Q: The target is a peptidase M48 domain-containing protein from the Terrabacteria group: MKNFLYLIVQCTWGILQSLLGLINFLLHIRDRHYFYHGAVITEWNDKSSVSLGMFVFVTKEPYFYDKLKVEYTKDELLKRLLVHEYGHTLQSLILGPLYLIVIGIPSTLWGFLPNLHKKRKDEQISYFSFFTEGWANRLGEKVTGEKSMGNLVID

The starting binder is an antibody Fv: VH: QVQLVQSGAEVKKPGASVKVSCKASGYTFTKNNMNWVRQAPRQGLEWMGMISLREDITRYAQKFKDRVTMTRDTSTSTVYMELSSLRSEDTAVYYCARRDRANDDNYGFDYWGQGTLVTVSS VL: DIVMTQTPLSLSVTPGQPASISCRSSESLVDSKGNTDLYWYLHKPGQPPQLLIYLGSNRYSGVPDRFSGSGSGTDFTLKISRVEAEDVGVYYCMQILTIIQTFGGGTKVEIK

Predicted starting complex, target first:
């Protein structure tokens, strides 16, 4: 029942980002896919991860693994990252068409602007301290009951 | 100036516990982890375990897993290693060591405490 | 656990002559980025261990250029081009590839 409602809302209220996700899912149709709390998960070859509506594209080899490898196993980090990315799908459910503007653009700028990346690296600031990412952690943890990325420093 | 200052030498009887402290200064305590390494007389260095960031993550070598507890107090920038059920073979010098997590390089254990001699005798 | 094996157990070296210490790991120490997670330490009596070489071949700050590390995969070597009196002590290799970190058994370097 909850997964059916999730699907309906993602395909209506969240249709813009879910269509983008569907396109990317089809471009990666040959990769491994599975379901997680109603979302469609794709294990792709990129070292980063992204969520688009009901579609999650999760790395098998996180780019930050070596920074954290003596504290965490790869499997622990991948599970936590999945919860974080699932949290982004919940932001899509809440914000609908506004997701791309309120979450997508600020999160992309926070992640990819060279001066912000340099600041996070130099000051060892958590990527997940930014409101878009912290909110995804909290939503993912609340709905799944599983641990997300917390305030880990990955840069 | 990174500095790790450990508590003083201790003498214990078999079966007792010891708690060694390591106070850190000169760096951001919560952005690094702290490791414990010991050396028994006429033996090599032996990694015991580590305590990490504010998530209360501890990892212990299998040999010590059932007897060691590592804790931290971020308000005083101090880590503690407690070893219980002491035996004579636990007589050793115990070191804390910081693992540097610099952005570009992993330096391993770059700064060490001065060492704490723990003697276990009947 | 990754087992680290050092040879020889001890070396007696004439001052000014080279020394070579071997370290072998039970598993490859190459991480997902291609870095070699092998470290060399010198432990002098009465002092804490000091870092010499990190990531297989890089000298730590303040370490003289007579120290060099080399090797790949599972076989590693620390070389001292000219041994000096201050180089006396026990040398350890160490791996930090996995959550459980391990040291080699140590190599004692003495002056003849």
């Amino acid at each position: 029942m909850k997964n059916f409602l999730y699907l309906i809302v993602q395909c209506t209220w969240g249709i813009l980002q879910s269509l983008l996700g569907l396109i990317n899912f089809l471009l990666h149709i040959r990769d491994r896919h599975y379901f997680y709390h109603g979302a469609v998960i794709t294990e792709w070859n990129d070292k980063s991860s992204v969520s688009l509506g009901m579609f999650v594209f999760v790395t098998k080899e996180p780019y930050f693994y070596d920074k954290l490898k003596v504290e965490y196993t790869k499997d622990e980090l991948l599970k936590r990252l999945l919860v974080h990315e699932y949290g982004h799908t919940l932001q899509s459910l809440i914000l609908g068409p506004l997701y791309l503007i309120v979450i997508g653009i600020p999160s992309t700028l926070w992640g990819f602007l060279p001066n912000l990346h340099k600041k996070r690296k130099d000051e060892q600031i958590s990527y997940f301290s930014f409101f878009t990412e912290g909110w995804a952690n909290r939503l993912g943890e609340k709905v799944t009951g599983e641990k997300s990325m917390g305030n880990l420093v990955i840069d | 100036q990174v500095q790790l200052v450990q508590s003083g030498a201790e003498v214990k009887k078999p079966g007792a516990s010891v708690k060694v402290s390591c106070k850190a200064s000169g760096y951001t305590f919560t952005k690094n982890n702290m490791n414990w390494v010991r050396q028994a007389p006429r033996q090599g260095l032996e990694w015991m375990g580590m305590i990490s960031l504010r998530e209360d993550i501890t990892r212990y070598a299998q040999k010590f897993k059932d007897r060691v507890t590592m804790t931290r107090d971020t308000s005083t920038s101090t880590v503690y290693m407690e070893l219980s059920s002491l035996r004579s073979e636990d007589t050793a010098v115990y070191y804390c060591a910081r693992r540097d997590r610099a952005n570009d390089d992993n330096y391993g254990f770059d700064y060490w405490g001065q060492g704490t001699l723990v003697t276990v005798s009947s | 656990d990754i087992v680290m094996t050092q040879t020889p157990l001890s070396l007696s070296v004439t001052p000014g002559q080279p020394a070579s210490i071997s370290c072998r790991s039970s598993e490859s120490l190459v991480d997902s980025k291609g870095n070699t997670d092998l470290y060399w330490y010198l432990h002098k009596p009465g002092q804490p261990p000091q870092l010499l070489i990190y990531l297989g071949s890089n000298r730590y700050s303040g370490v003289p250029d007579r120290f060099s590390g080399s090797g790949s995969g599972t076989d590693f070597t620390l070389k001292i081009s000219r041994v000096e009196a201050e180089d006396v002590g026990v040398y350890y290799c160490m791996q930090i590839l996995t959550i459980i970190q391990t040291f080699g058994g140590g190599t004692k370097v003495e002056i003849k």

What is the site like?

A: It includes a stretch of helix and loop from Y65 to R80, where V70 and Y72 lie among charged side chains, plus residues such as K121. Antibody residues carry VH or VL, target residues have no prefix, and numbering is sequential along each chain. Every structure here, and every gain, loss or lack of change, is computed rather than measured.

Q: What does the first step, VH R99→E/VH N103→G/VL I99→P, do?

A: It is predicted to weaken binding greatly. Originally, VH R99 rests against V70, VH N103 grazes K67 and Q124, and VL I99 covers V70, Y72 and T73. The mutant cannot be placed reliably, so contacts cannot explain the loss. The starting design remains the baseline.

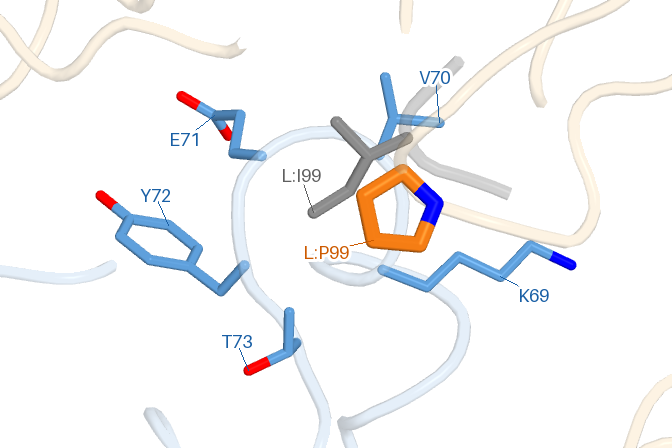
VL I99→P is shown near K69 through T73, with the old side chain gray, the new one orange and target residues blue. The close-ups each come from a single predicted structure, whose polar contacts are dashed; the text follows the consensus of the predictions, so the two can differ.

Q: What about VH R101→F/VL D37→N/VL L97→I?

A: This is predicted to boost binding and becomes the baseline. In CDR-H3, VH F101 gives up arginine's salt bridge to E71 but hydrogen-bonds to K67 through its backbone, while VH R54 picks up E71. VL N37 replaces a salt bridge to K69 with a hydrogen bond, and VL I97 settles more closely against that lysine. No single mutation can be credited.

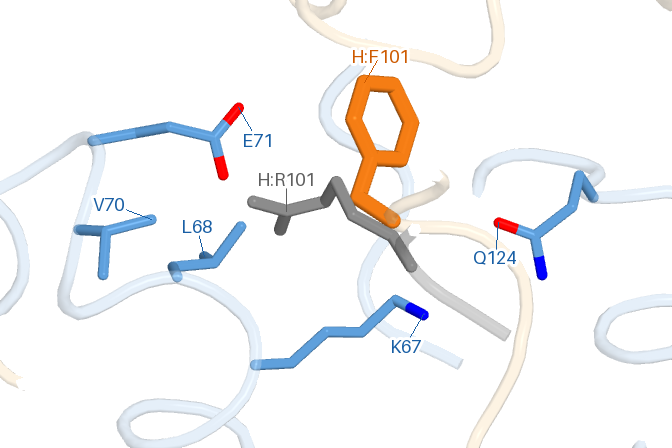
VH R101→F is shown with K67, V70, E71 and Q124.

Q: And VH S52→I?

A: It is predicted to strengthen binding and is carried forward. This CDR-H2 serine hydrogen-bonds to E71, whereas isoleucine lies against both E71 and Y72. E71 loses its salt bridge to VH R54 but gains a hydrogen bond from VH N33. The added nonpolar contact probably helps while E71 still has a polar partner.

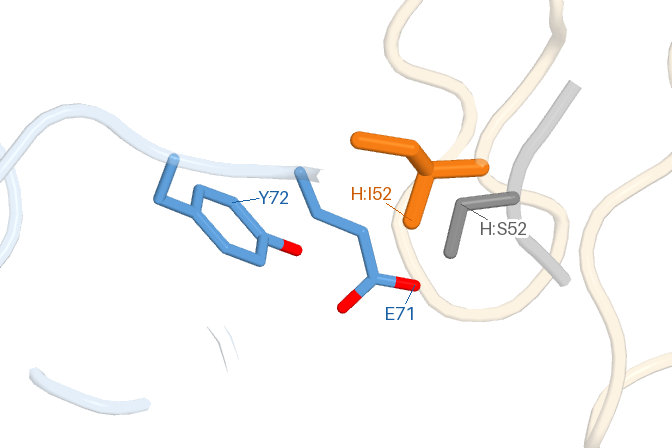
VH S52→I is shown beside E71 and Y72.

Q: How does VH D104→S fare?

A: Predicted binding is essentially unchanged, so the baseline stays. Serine loses this CDR-H3 aspartate's salt bridge to K121 and finds no lasting partner. The bridge may be worth little, as is common for ion pairs exposed to water.

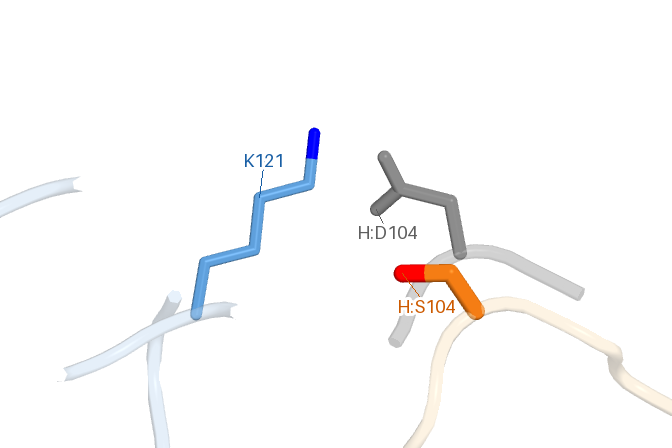
VH D104→S is shown with K121.

Q: What follows from VH R99→Q/VL I96→W/VL T98→R?

A: Together they are predicted to boost binding, giving a new baseline. In CDR-L3, VL W96 keeps the V70 contact with a broader side chain, and VL R98 only brushes Y65, K69 and V70. VH Q99 eases away from V70, while VH D104 gains a salt bridge to K67. Tryptophan may cover V70 better, but its contribution is not isolated.

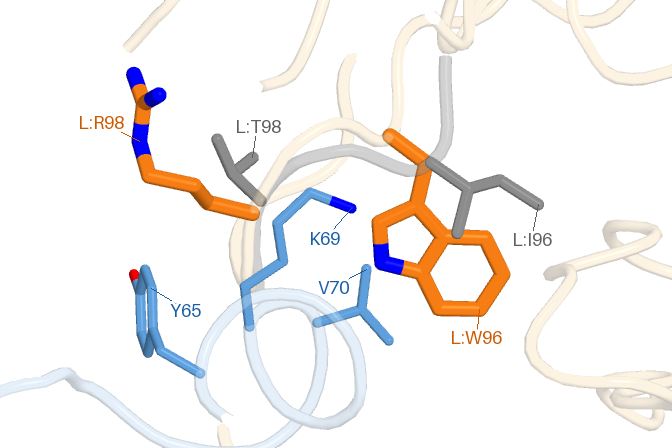
VL T98→R and VL I96→W are shown with Y65, K69 and V70.

Q: What about VH N33→T/VH D104→S/VL I99→P?

A: The combination is predicted to diminish binding and is dropped. VH T33, in CDR-H1, loses the hydrogen bond to E71, and VH S104 loses the bridges to K67 and K121. VL P99 keeps E71 and Y72 but trades T73 for V70. Since VH D104→S alone is neutral on an earlier baseline, the other two are likelier causes, though the K67 bridge is new since then.

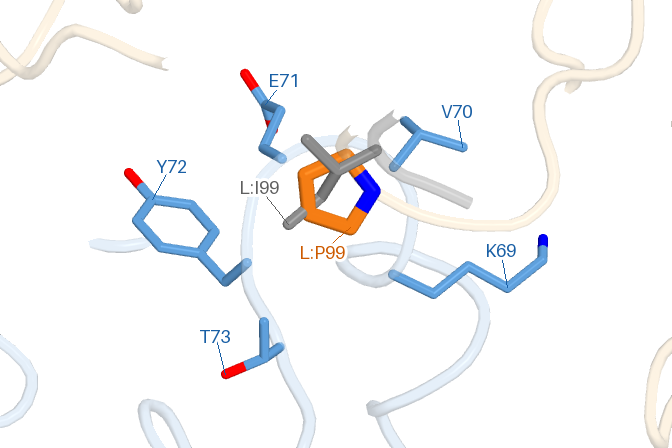
VL I99→P is shown along K69 through T73.

Q: And VH R54→P/VH E55→R/VH R59→K, all in CDR-H2?

A: They are predicted to weaken binding sharply, so the baseline holds. VH R55 keeps a hydrogen bond to Y72 and pairs with E71, but glutamate's bridge to R80 is gone. VH K59 retains the E76 bridge without arginine's hydrogen bond to the E71 backbone. VH position 54 has no stable contact either way. A positive charge near R80, the missing hydrogen bond or proline's constraint on the loop could each contribute.

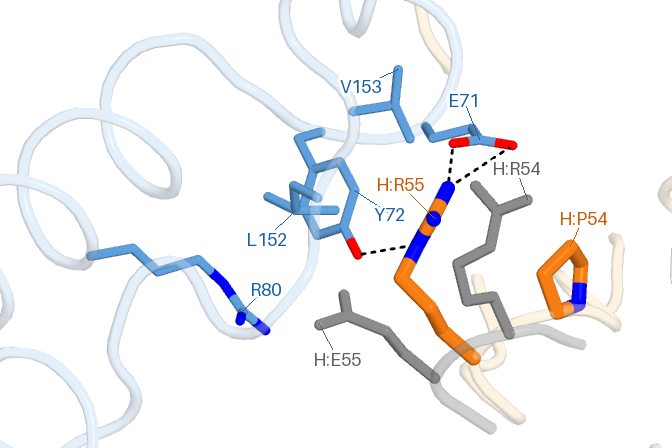
VH E55→R and VH R54→P are shown with E71, Y72, R80 and L152.

Q: What does VH D104→Q/VL I97→Y/VL I99→Y do?

A: This step is predicted to diminish binding and is not kept. VH Q104 still touches K121 but forms neither lysine bridge. VL Y97 leans on K69, and VL Y99 gains a backbone hydrogen bond to K69 while losing Y72. The new contacts apparently fail to repay those losses.

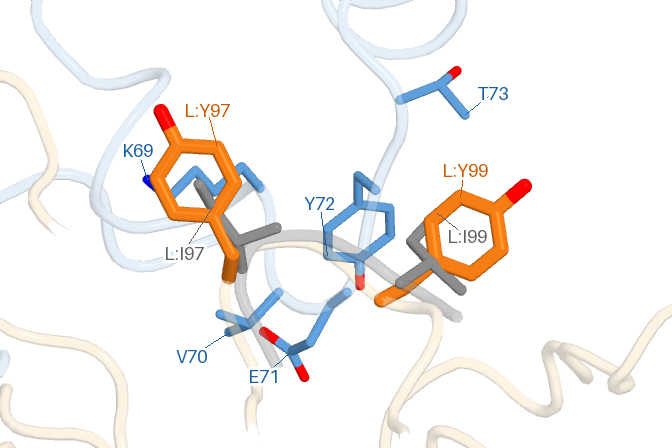
VL I99→Y and VL I97→Y are shown with K69 through T73.

Q: How about VH I52→Y/VH D104→E/VL I97→Q?

A: These are predicted to weaken binding greatly, leaving the baseline in place. Yet VH Y52 keeps isoleucine's partners and adds a hydrogen bond to the E71 backbone, and VL Q97 gains hydrogen bonds to K69. VH E104 holds K121 but loses K67. The contacts do not explain so large a drop, though tyrosine's bulk might.

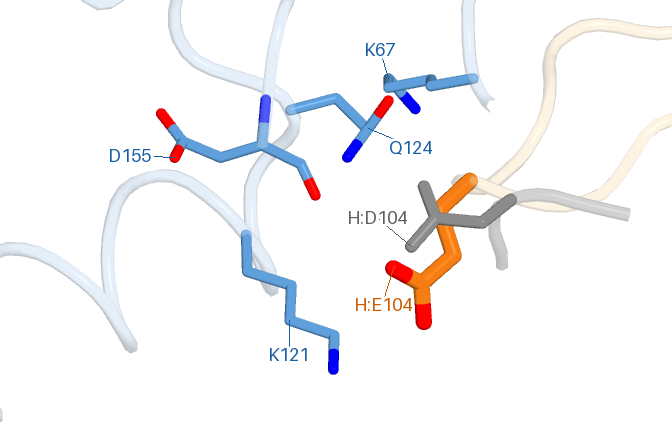
VH D104→E is shown with K67, K121, Q124 and D155.

Q: And VH R54→V/VH I57→W/VL K33→H?

A: The set is predicted to diminish binding severely and is discarded. VH V54 skims N151, VH W57 presses against Y72 and K147 where isoleucine only grazes them, and VL H33 adds a hydrogen bond to the existing D66 contact. Nothing in these gains accounts for the result.

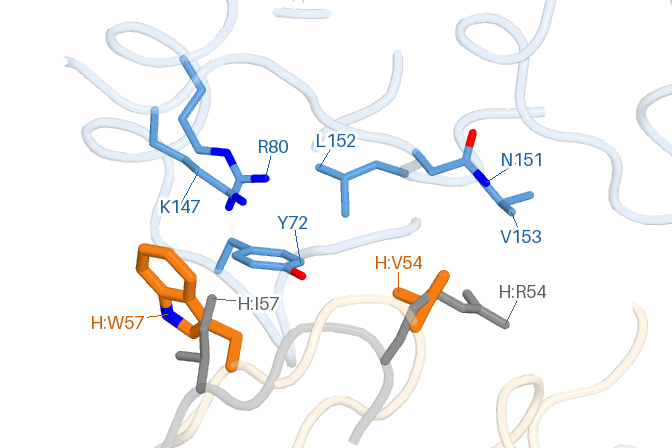
VH I57→W and VH R54→V are shown with Y72, R80, K147 and N151.

Q: What happens with VH I52→F?

A: Phenylalanine is predicted to weaken binding greatly, so isoleucine stays. Both contact E71 and Y72, which suggests that shape is the problem: a rigid ring may fit poorly where a branched side chain sits well. That would also fit the step containing VH I52→Y.

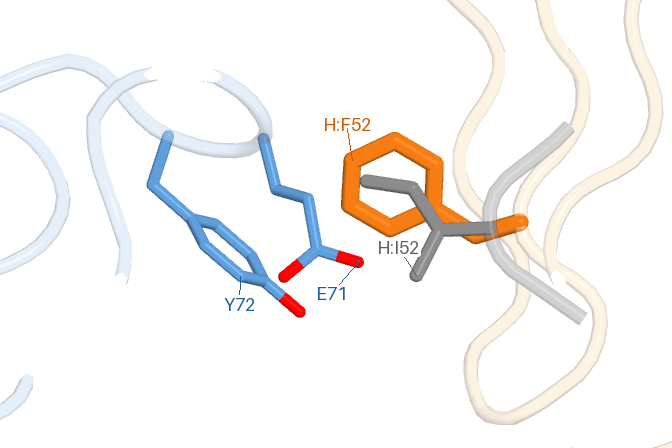
VH I52→F is shown beside E71 and Y72.

Q: And with VH I57→F?

A: This mutation is predicted to diminish binding and is set aside. Isoleucine lightly touches Y72, R80 and K147, while phenylalanine sits firmly against Y72. As with tryptophan here, closer contact brings no evident benefit, perhaps because a ring crowds this part of the interface.

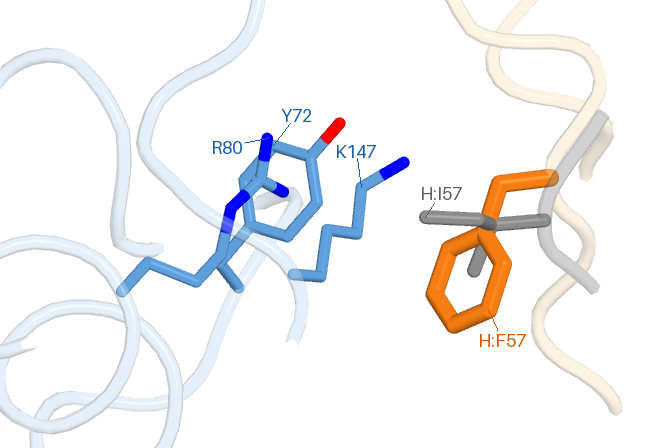
VH I57→F is shown with Y72, R80 and K147.

Q: What does VL I99→L do?

A: Leucine is predicted to weaken binding, and the baseline stands. It keeps E71, Y72 and T73 and even adds V70, so no lost partner explains the outcome. Isoleucine's branch close to the backbone may suit this surface or the CDR-L3 conformation better.

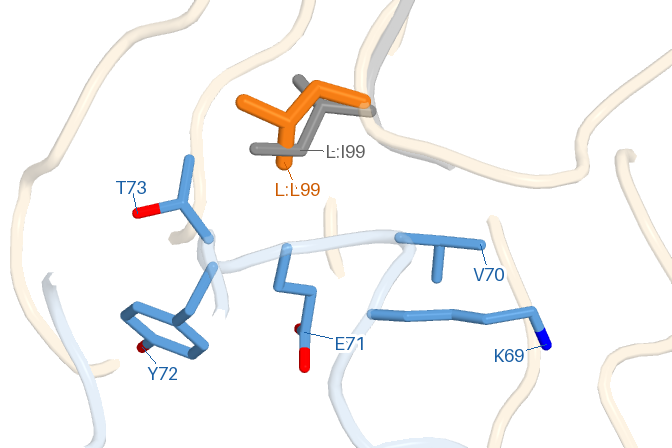
VL I99→L is shown along K69 through T73.

Q: How does VH R59→H fare?

A: It is predicted to diminish binding, so arginine remains. Histidine preserves the hydrogen bond to the E71 backbone but loses the E76 salt bridge, and the bridge from VH D104 to K121 also disappears. Arginine's length and charge probably let it serve both E71 and E76, whereas histidine and lysine each keep only part of that role.

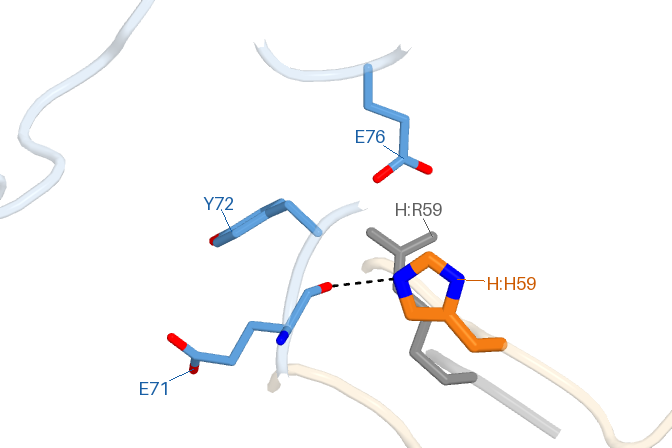
VH R59→H is shown with E71, Y72 and E76.

Q: And VH D104→E alone?

A: Binding is predicted to stay about level, and aspartate is retained. Glutamate keeps the K121 bridge and loses the one to K67, apparently at little cost. This points to the accompanying mutations as the source of the large drop in the earlier step containing it.

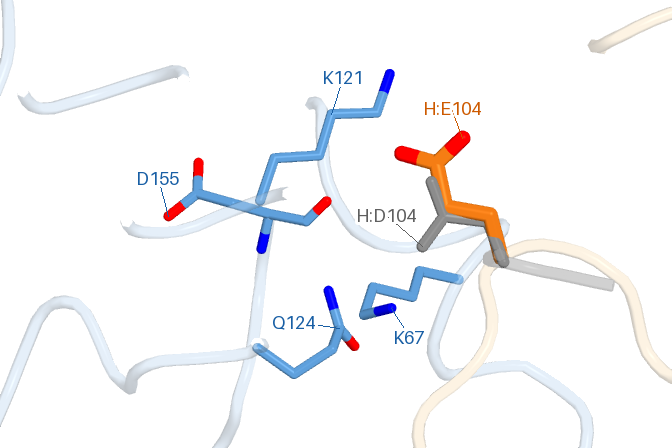
VH D104→E is shown among K67, K121, Q124 and D155.

Q: Which design is best overall?

A: It carries VH S52→I/VH R99→Q/VH R101→F/VL D37→N/VL I96→W/VL L97→I/VL T98→R. Together these are predicted to strengthen binding greatly over the start, and the interface is modelled with confidence.

Its sequence is: VH: QVQLVQSGAEVKKPGASVKVSCKASGYTFTKNNMNWVRQAPRQGLEWMGMIILREDITRYAQKFKDRVTMTRDTSTSTVYMELSSLRSEDTAVYYCARQDFANDDNYGFDYWGQGTLVTVSS VL: DIVMTQTPLSLSVTPGQPASISCRSSESLVDSKGNTNLYWYLHKPGQPPQLLIYLGSNRYSGVPDRFSGSGSGTDFTLKISRVEAEDVGVYYCMQWIRIIQTFGGGTKVEIK

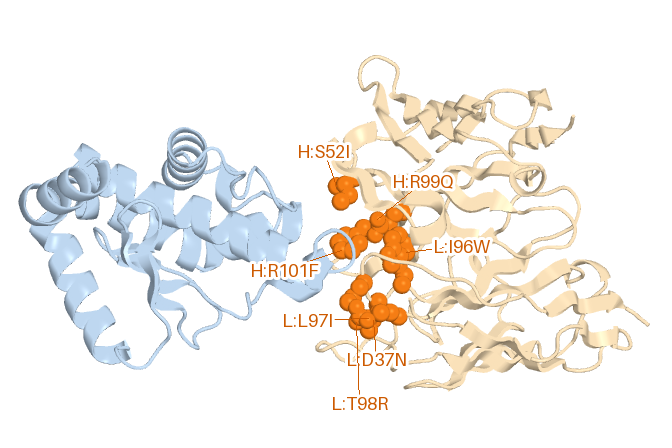
The final complex is shown with the target pale blue, the binder pale orange and mutated side chains as orange spheres.

Q: What does this target want from a binder?

A: The predictions favor branched aliphatic side chains against E71 and Y72, specifically isoleucine at VH 52 and VL 99. Around them, they favor matched polar partners: VH R59 for E76 and the E71 backbone and, on evidence from combined mutations only, VH E55 for Y72 and R80 and VH N33 for E71. VL W96 covers V70, though it and VH F101 are supported only as members of groups. VL D31, VL S32 and VL K33 meet K69 and D66 in the model, while VH 104 tolerates serine or glutamate.

The predictions argue against aromatic rings at VH 52 and VH 57, histidine at VH 59 and even leucine at VL 99, and they suggest caution about reversing the charge at VH 55. A side chain's fit appears to matter more than any extra contacts it makes.